# Changing a minibinder against a PadR family regulator

The target is a PadR family transcriptional regulator from Thermoprotei, possibly just one domain: MRINILKLFVLLLIDYYSPHGYELMKKISDLTNNILKPGPGTIYPLLFLLEKQGLIRKIVDNGRKRYCLTDLGRKFLYSNLDRLKKMIEELNRIIEIELKRKEIYGSDRGN

The starting binder has 90 residues: MTEKEFIEKMKEWFKLVEEYDKNPSEETNEKIDKVMDELAPYLNEDELDILIAFTYIRLYEDGLIDEIPEEKEEAYEKLKEKFEKVLENQ

Computed backbone of the complex, before any changes:
């Protein structure tokens, strides 16, 4: 996995959920079925990097920090959504083929 | 904050991250977030990228990737050396 993909995924989840940092960590783990389990040592430096790049900003709500995209952050995310969608569609196509292969393998073993 | 104070705060941050890895808790997460807030005004983007590179090491240790990119491992070691040199020049 590369940092550019995590960056794009985090921006997507921030735009969708407007999460706190701890909530963002849990959302990533839950949505990926624990394939990606970034800890606070990953999430907090990434959030500050995105903030310094002007892509996200903090909202303080009842003493808690939440994150949202800036206009620049939305432009960055939206200019990459089609590429992300195409990547996911291609991966899904490959996974569907592998799932069919798995079923054939299971049937040949006398299931 | 002074260079010495910054380095000691960075060491505290890394220690808290290691503590979280061994025994995850929301309390330890909150401490890491707070120390990051204190450090962030003094970090540039290169230093933040180095901290993110540290996370590739942890992803490898957690089995999420098969290898650590060589450039990320080198960046982390350079950051550690920089902190050690600052403490020697006290």
């Amino acid at each position: 996995m590369r940092i550019n993909i995590l960056k794009l995924f985090v921006l997507l989840l921030i735009d969708y959920y407007s999460p706190h940092g701890y909530e963002l960590m849990k959302k990533i783990s839950d949505l990926t079925n624990n394939i990606l389990k970034p800890g606070p040592g990953t999430i907090y430096p990434l959030l500050f990097l995105l903030e310094k790049q002007g892509l996200i900003r903090k909202i303080v709500d009842n003493g808690r920090k939440r994150y949202c995209l800036t206009d620049l952050g939305r432009k960055f995310l939206y200019s990459n959504l089609d590429r992300l969608k195409k990547m996911i569609e291609e991966l899904n196509r490959i996974i569907e083929i592998e799932l069919k292969r798995k079923e054939i393998y299971g049937s040949d073993r006398g299931n | 904050m002074t260079e010495k104070e910054f380095i000691e705060k960075m060491k505290e941050w890394f220690k808290l991250v290691e503590e979280y890895d061994k025994n995850p808790s929301e309390e330890t997460n909150e401490k890491i977030d707070k120390v990051m807030d204190e450090l962030a005004p003094y970090l540039n983007e290169d230093e933040l990228d180095i901290l993110i590179a540290f996370t590739y090491i942890r992803l490898y240790e957690d089995g999420l990737i098969d290898e650590i990119p060589e450039e990320k491992e080198e960046a982390y070691e350079k950051l550690k050396e920089k902190f050690e040199k600052v403490l020697e020049n006290q």

The site centers on a target helix carrying P40, G41, T42, Y44, P45, F48 and L49, with Y22, K58 and K65 nearby. The binder's first three helices face it.

All structures and outcomes here are computed, and none has been checked by experiment. Each round alters the running best, initially the starting binder, and is compared with it. Changes always name binder residues.

## Round 1: N29->A

N29, in helix 2, touches target Y22 and Y44 and hydrogen-bonds to the latter. What happens when it shrinks to alanine?

Predicted affinity holds steady, and the change is set aside. A29 meets target Y22 and P40, while binder I32 picks up Y44, perhaps offsetting the lost bond.

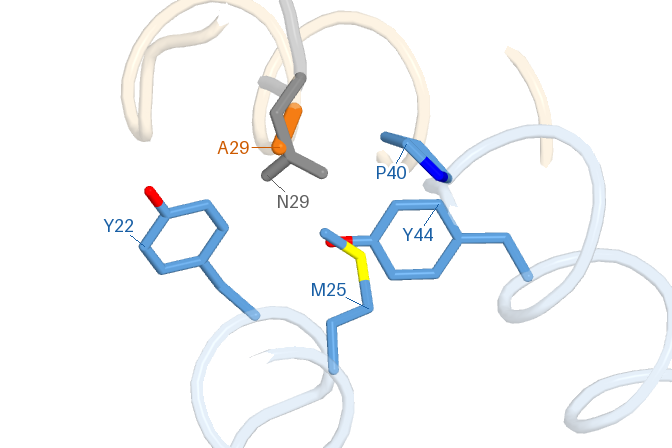
N29->A near target Y22, M25, P40 and Y44, with the old side chain gray, the new one orange and target residues blue. In every panel, a dashed line is a polar contact in that particular model; only those that persist from model to model count as bonds in the text.

## Round 2: I57->V/L59->M/D62->E

I57 and L59 in helix 3 and loop residue D62 have no lasting target contact. Do conservative swaps here matter?

The calculation has no real preference, so the starting binder stays. The replacements also remain clear of the target.

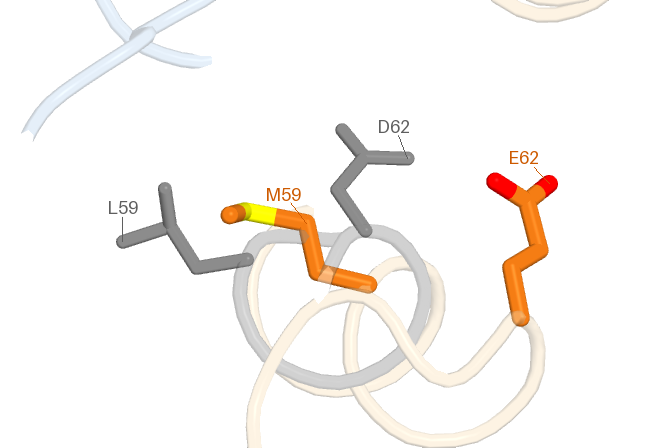
L59->M and D62->E, with no target residue close enough to draw.

## Round 3: E45->P/D49->E/R58->V

In helix 3, R58 grazes target G41 and T42, while E45 and D49 make no consistent contact. How does this trio fare?

It is strongly disfavored by the calculation and dropped. No reliable binding arrangement emerges. Proline and valine can both unsettle helices, but no single change can be blamed.

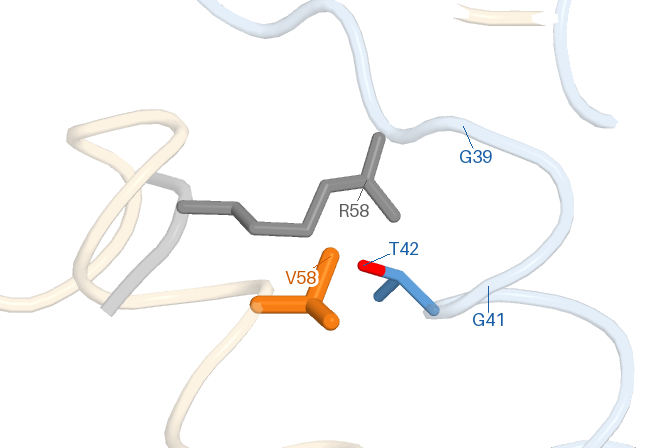
R58->V near target G39, G41 and T42.

## Round 4: I65->L

Loop residue I65 does not engage the target. What does its isomer do?

Predicted binding is much the same, and leucine is not kept. L65 stays off the target, although binder E45 reaches target K52, and binder T55 touches G41 and hydrogen-bonds to T42.

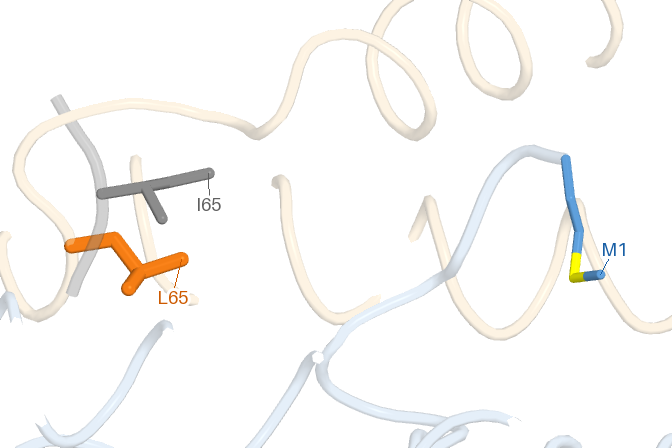
I65->L near target M1.

## Round 5: I65->E

The same noncontacting isoleucine now becomes acidic. What follows?

Predicted affinity rises, making this the running best. E65 forms no stable target contact. Binder T55 gains the same contacts as in round 4, so those cannot readily explain the rise. Glutamate may suit this loop, or the target's many basic residues, better than a hydrophobic side chain.

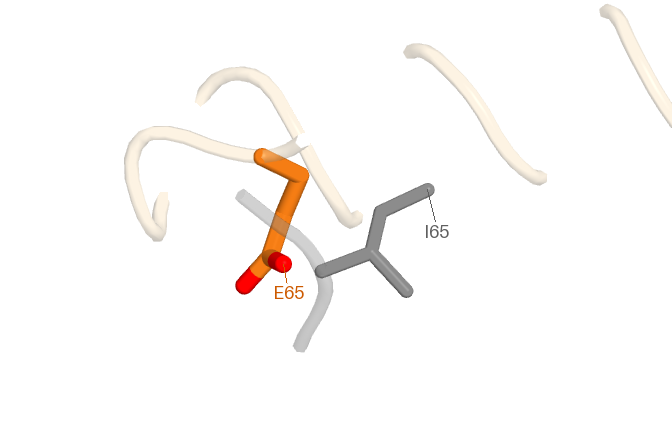
I65->E, with no target residue within drawing range.

## Round 6: L59->M/E61->K/K82->L

L59 brushes target K37, while E61 in the loop and K82 in helix 4 are off the interface. What is their combined effect?

The design is predicted to bind more tightly, and all three changes carry forward. None of the new residues holds a target contact in this model, leaving the gain unexplained and the credit shared.

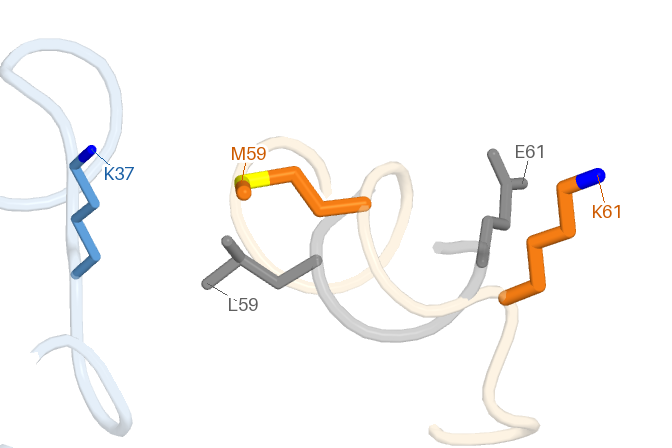
L59->M and E61->K, shown with target K37.

## Round 7: L48->F

L48, in helix 3, nestles against target P45, L49 and K52. How does an aromatic ring compare?

Predicted affinity falls sharply, so leucine stays. The ring touches target F48 and L49 but loses P45 and K52. It probably fits this hydrophobic patch less well than branched leucine.

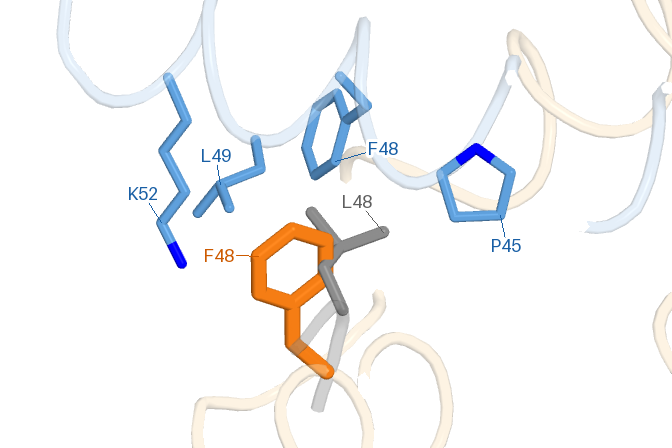
L48->F among target P45, F48, L49 and K52.

## Round 8: V17->A/D37->H

V17 in helix 1 covers target G41. D37 in helix 2 touches target F48 and forms a salt bridge with K65. What do alanine and histidine bring?

The pair is predicted to diminish binding greatly and is discarded. The model finds no dependable placement for the binder. Less coverage of the glycine, loss of the negative charge, or both could be responsible.

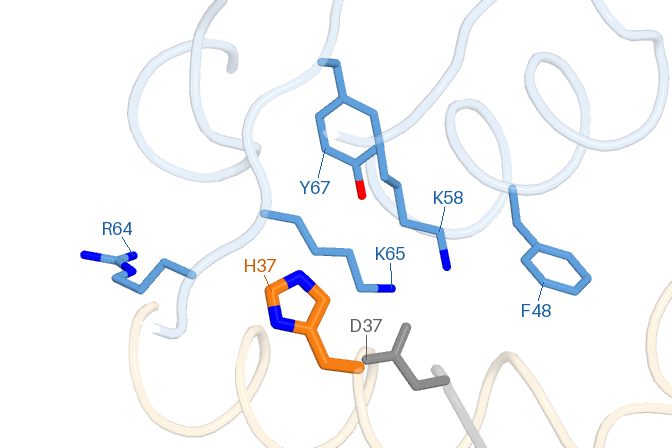
D37->H near target F48, K58, R64, K65 and Y67.

## Round 9: D37->E/L48->K/E67->A

D37 meets target F48 and K65, and L48 meets P45, L49 and K52. Loop residue E67 holds target R2 through a salt bridge and a backbone hydrogen bond. Where do these changes lead?

The calculation heavily disfavors them, and none is kept. The complex is too uncertain to read contacts from. Lysine on a hydrophobic patch is a plausible cause, but so are the longer acid and the removed partner for R2.

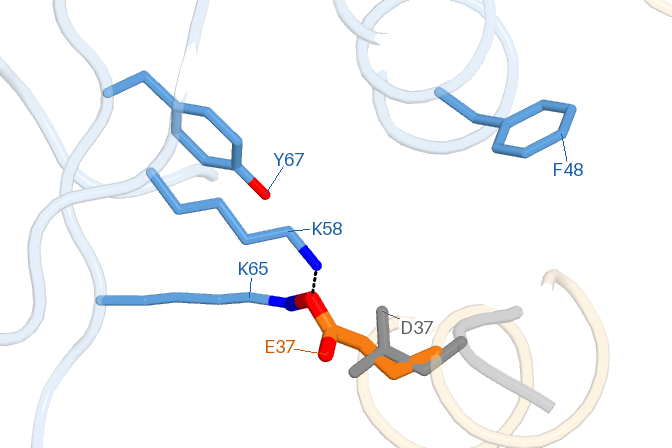
D37->E near target F48, K58, K65 and Y67.

## Round 10: N29->A/I68->V

N29 still touches target Y22 and hydrogen-bonds to Y44, while loop residue I68 lies off the interface. What comes of trimming both?

The pair is predicted to boost binding and joins the running best. A29 rests against target Y22 and P40, binder Y20 gains target M25, and V68 makes no contact. Alanine may let the helices settle closer, but it was neutral in round 1, so V68 or the intervening changes may matter.

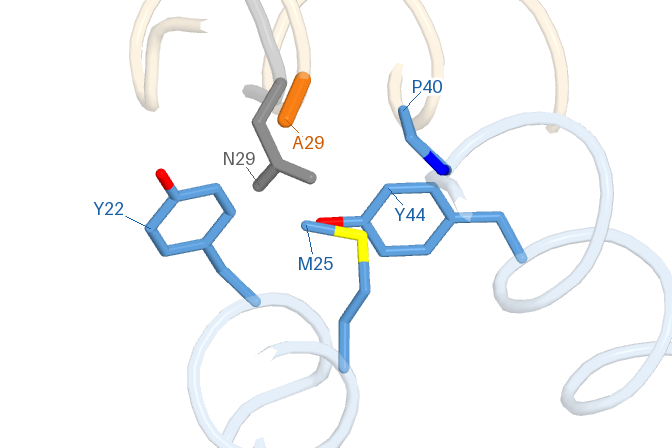
N29->A beside target Y22, M25, P40 and Y44.

## Round 11: D62->E/E65->I

Neither loop residue is in regular contact with the target. What if one lengthens and the other reverts to isoleucine?

The design is predicted to bind much more weakly and is rejected. Neither replacement reaches the target. Round 5 makes position 65 the likelier cause, though this pair cannot establish that.

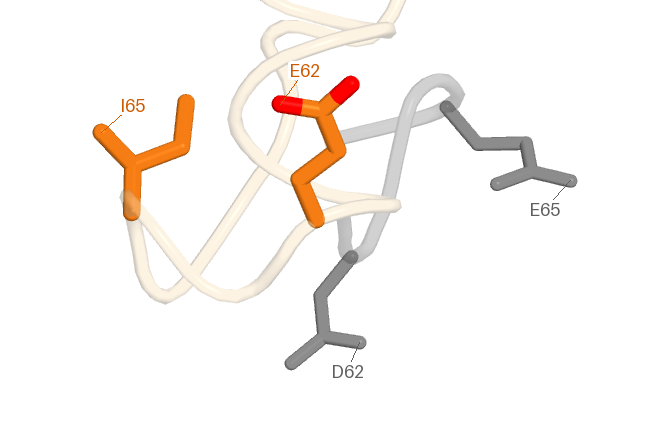
D62->E and E65->I, with no target residue near enough to show.

## Round 12: I32->T/D49->E/K85->E

I32 in helix 2 leans on target P40, D49 skims target L49, and K85 in helix 4 has no target partner. How does the calculation respond?

Predicted affinity falls, and the running best stands. T32 touches target P40 and Y44, E49 meets target L49, and E85 touches neither. A polar threonine may suit those rings poorly, but its effect is not isolated.

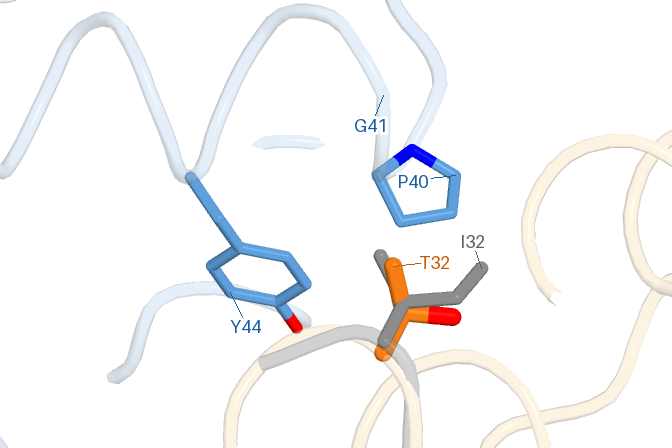
I32->T near target P40, G41 and Y44.

## Round 13: E74->K

E74, in helix 4, lies outside the interface. Does reversing its charge register?

Lysine is disfavored by the calculation, so glutamate remains. K74 is also out of contact. Added positive charge may suit this basic target poorly, though round 6 included a similar reversal and improved.

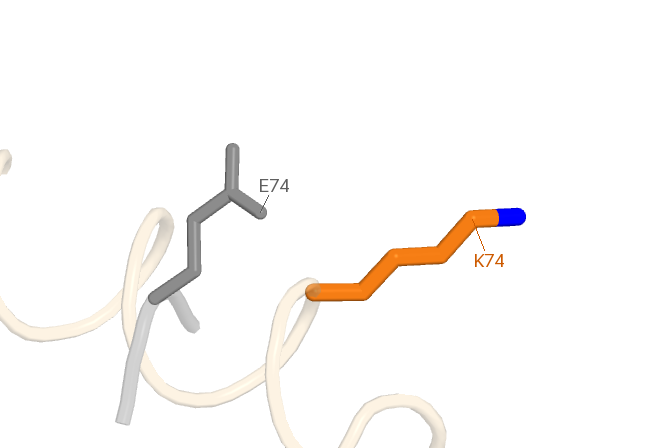
E74->K, with no target residue close enough to draw.

## Round 14: I32->T/V86->Y

I32 contacts target P40, while V86 in helix 4 stays clear of the target. What does this pairing do?

Predicted affinity falls steeply, and both changes are dropped. T32 again meets target P40 and Y44, and Y86 makes no contact. A second loss with threonine raises suspicion, but bulky tyrosine could also disturb the binder's fold.

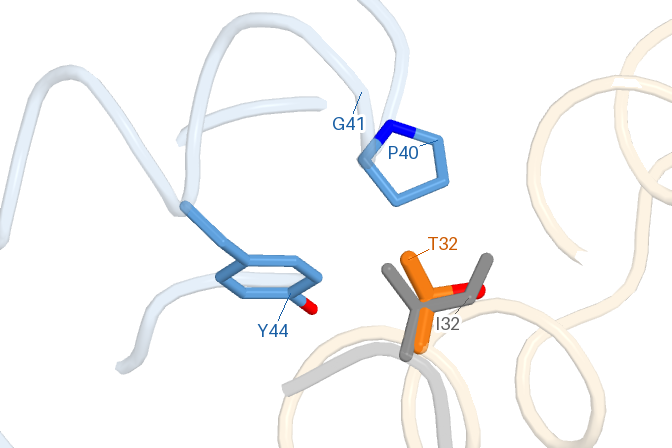
I32->T beside target P40, G41 and Y44.

## Round 15: K11->N

K11, in helix 1, has no persistent target contact. What happens when it loses its charge?

Predicted binding is essentially unchanged, and K11 stays. N11 remains off the interface, and a new contact between binder Y56 and target L6 brings no evident benefit.

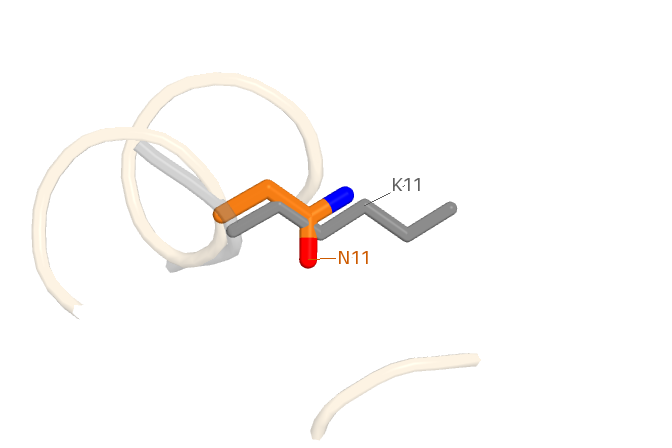
K11->N, with no target residue within drawing range.

## Round 16: E65->I

E65 still has no direct hold on the target. How does isoleucine fare without a companion change?

The binder is predicted to bind far more weakly, so E65 is retained. I65 makes no contact, binder L51 loses target P45, and binder T55 gains contact with T42. This reversion alone could account for round 11, probably through an indirect effect on charge balance or loop shape.

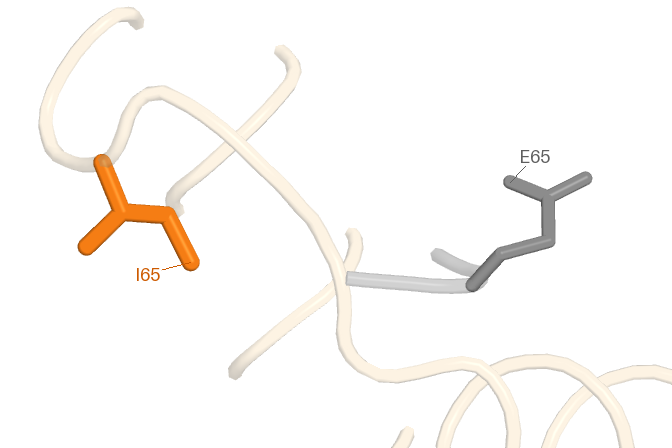
E65->I, with no target residue near enough to show.

## Round 17: W13->T/D49->N

W13 in helix 1 lies over target G41 and P45, while D49 lightly touches target L49. What do threonine and asparagine do here?

They are predicted to diminish binding severely and are not adopted. Neither maintains a target contact, and binder V17 loses G41 too. Removing the broad tryptophan ring is the likelier cause, although D49->N may contribute.

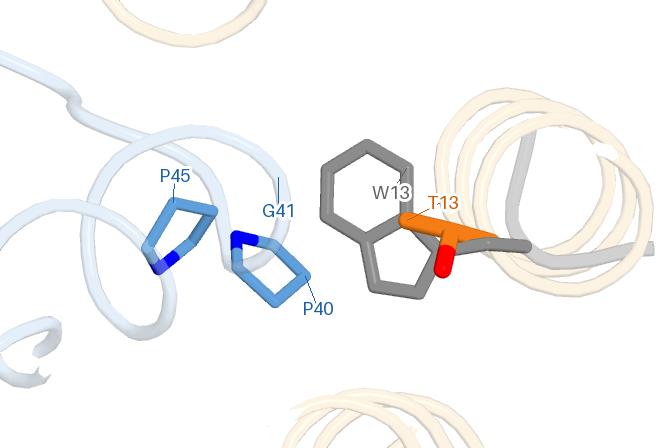
W13->T near target P40, G41 and P45.

## The overall best design

The round 10 design, carrying N29->A/L59->M/E61->K/I65->E/I68->V/K82->L, is strongly favored over the start and has a confidently predicted interface: MTEKEFIEKMKEWFKLVEEYDKNPSEETAEKIDKVMDELAPYLNEDELDILIAFTYIRMYKDGLEDEVPEEKEEAYEKLKELFEKVLENQ

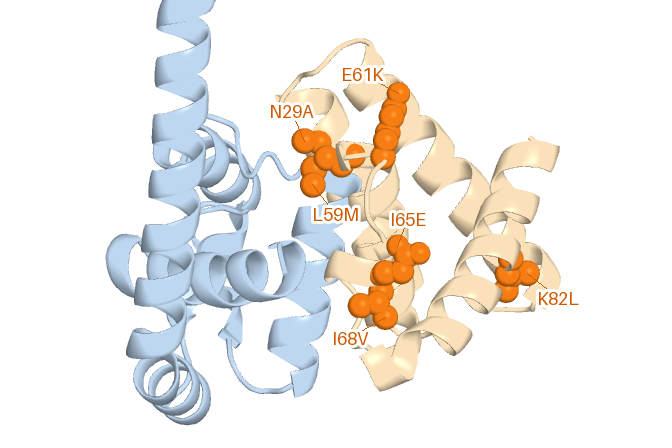
The whole final complex, with the target pale blue, the binder pale orange and side chains that differ from the start as orange spheres.

## What this target wants

The predictions favor hydrophobic coverage of the target helix from P40 to L49. The binder supplies a broad aromatic at W13 and a branched side chain at V17 over target G41, with Y20, small A29 and I32 around P40. Binder M36, A40, L48, L51 and I52 cover the stretch from Y44 to L49. The clearest direct evidence is at binder position 48, where leucine is much preferred to phenylalanine.

Polar partners line the edges. In the final model, binder D33 and D37 pair with target K65, binder E26 pairs with R64, and binder T55 hydrogen-bonds to G41 and T42. Away from direct contact, the predictions favor glutamate over isoleucine at binder position 65, and over lysine at 74.

Besides those substitutions, the calculations caution against shrinking binder W13 or V17, making I32 polar, charging L48, altering D37 or putting proline at position 45. Each of these appears only alongside other changes, so its individual cost remains uncertain.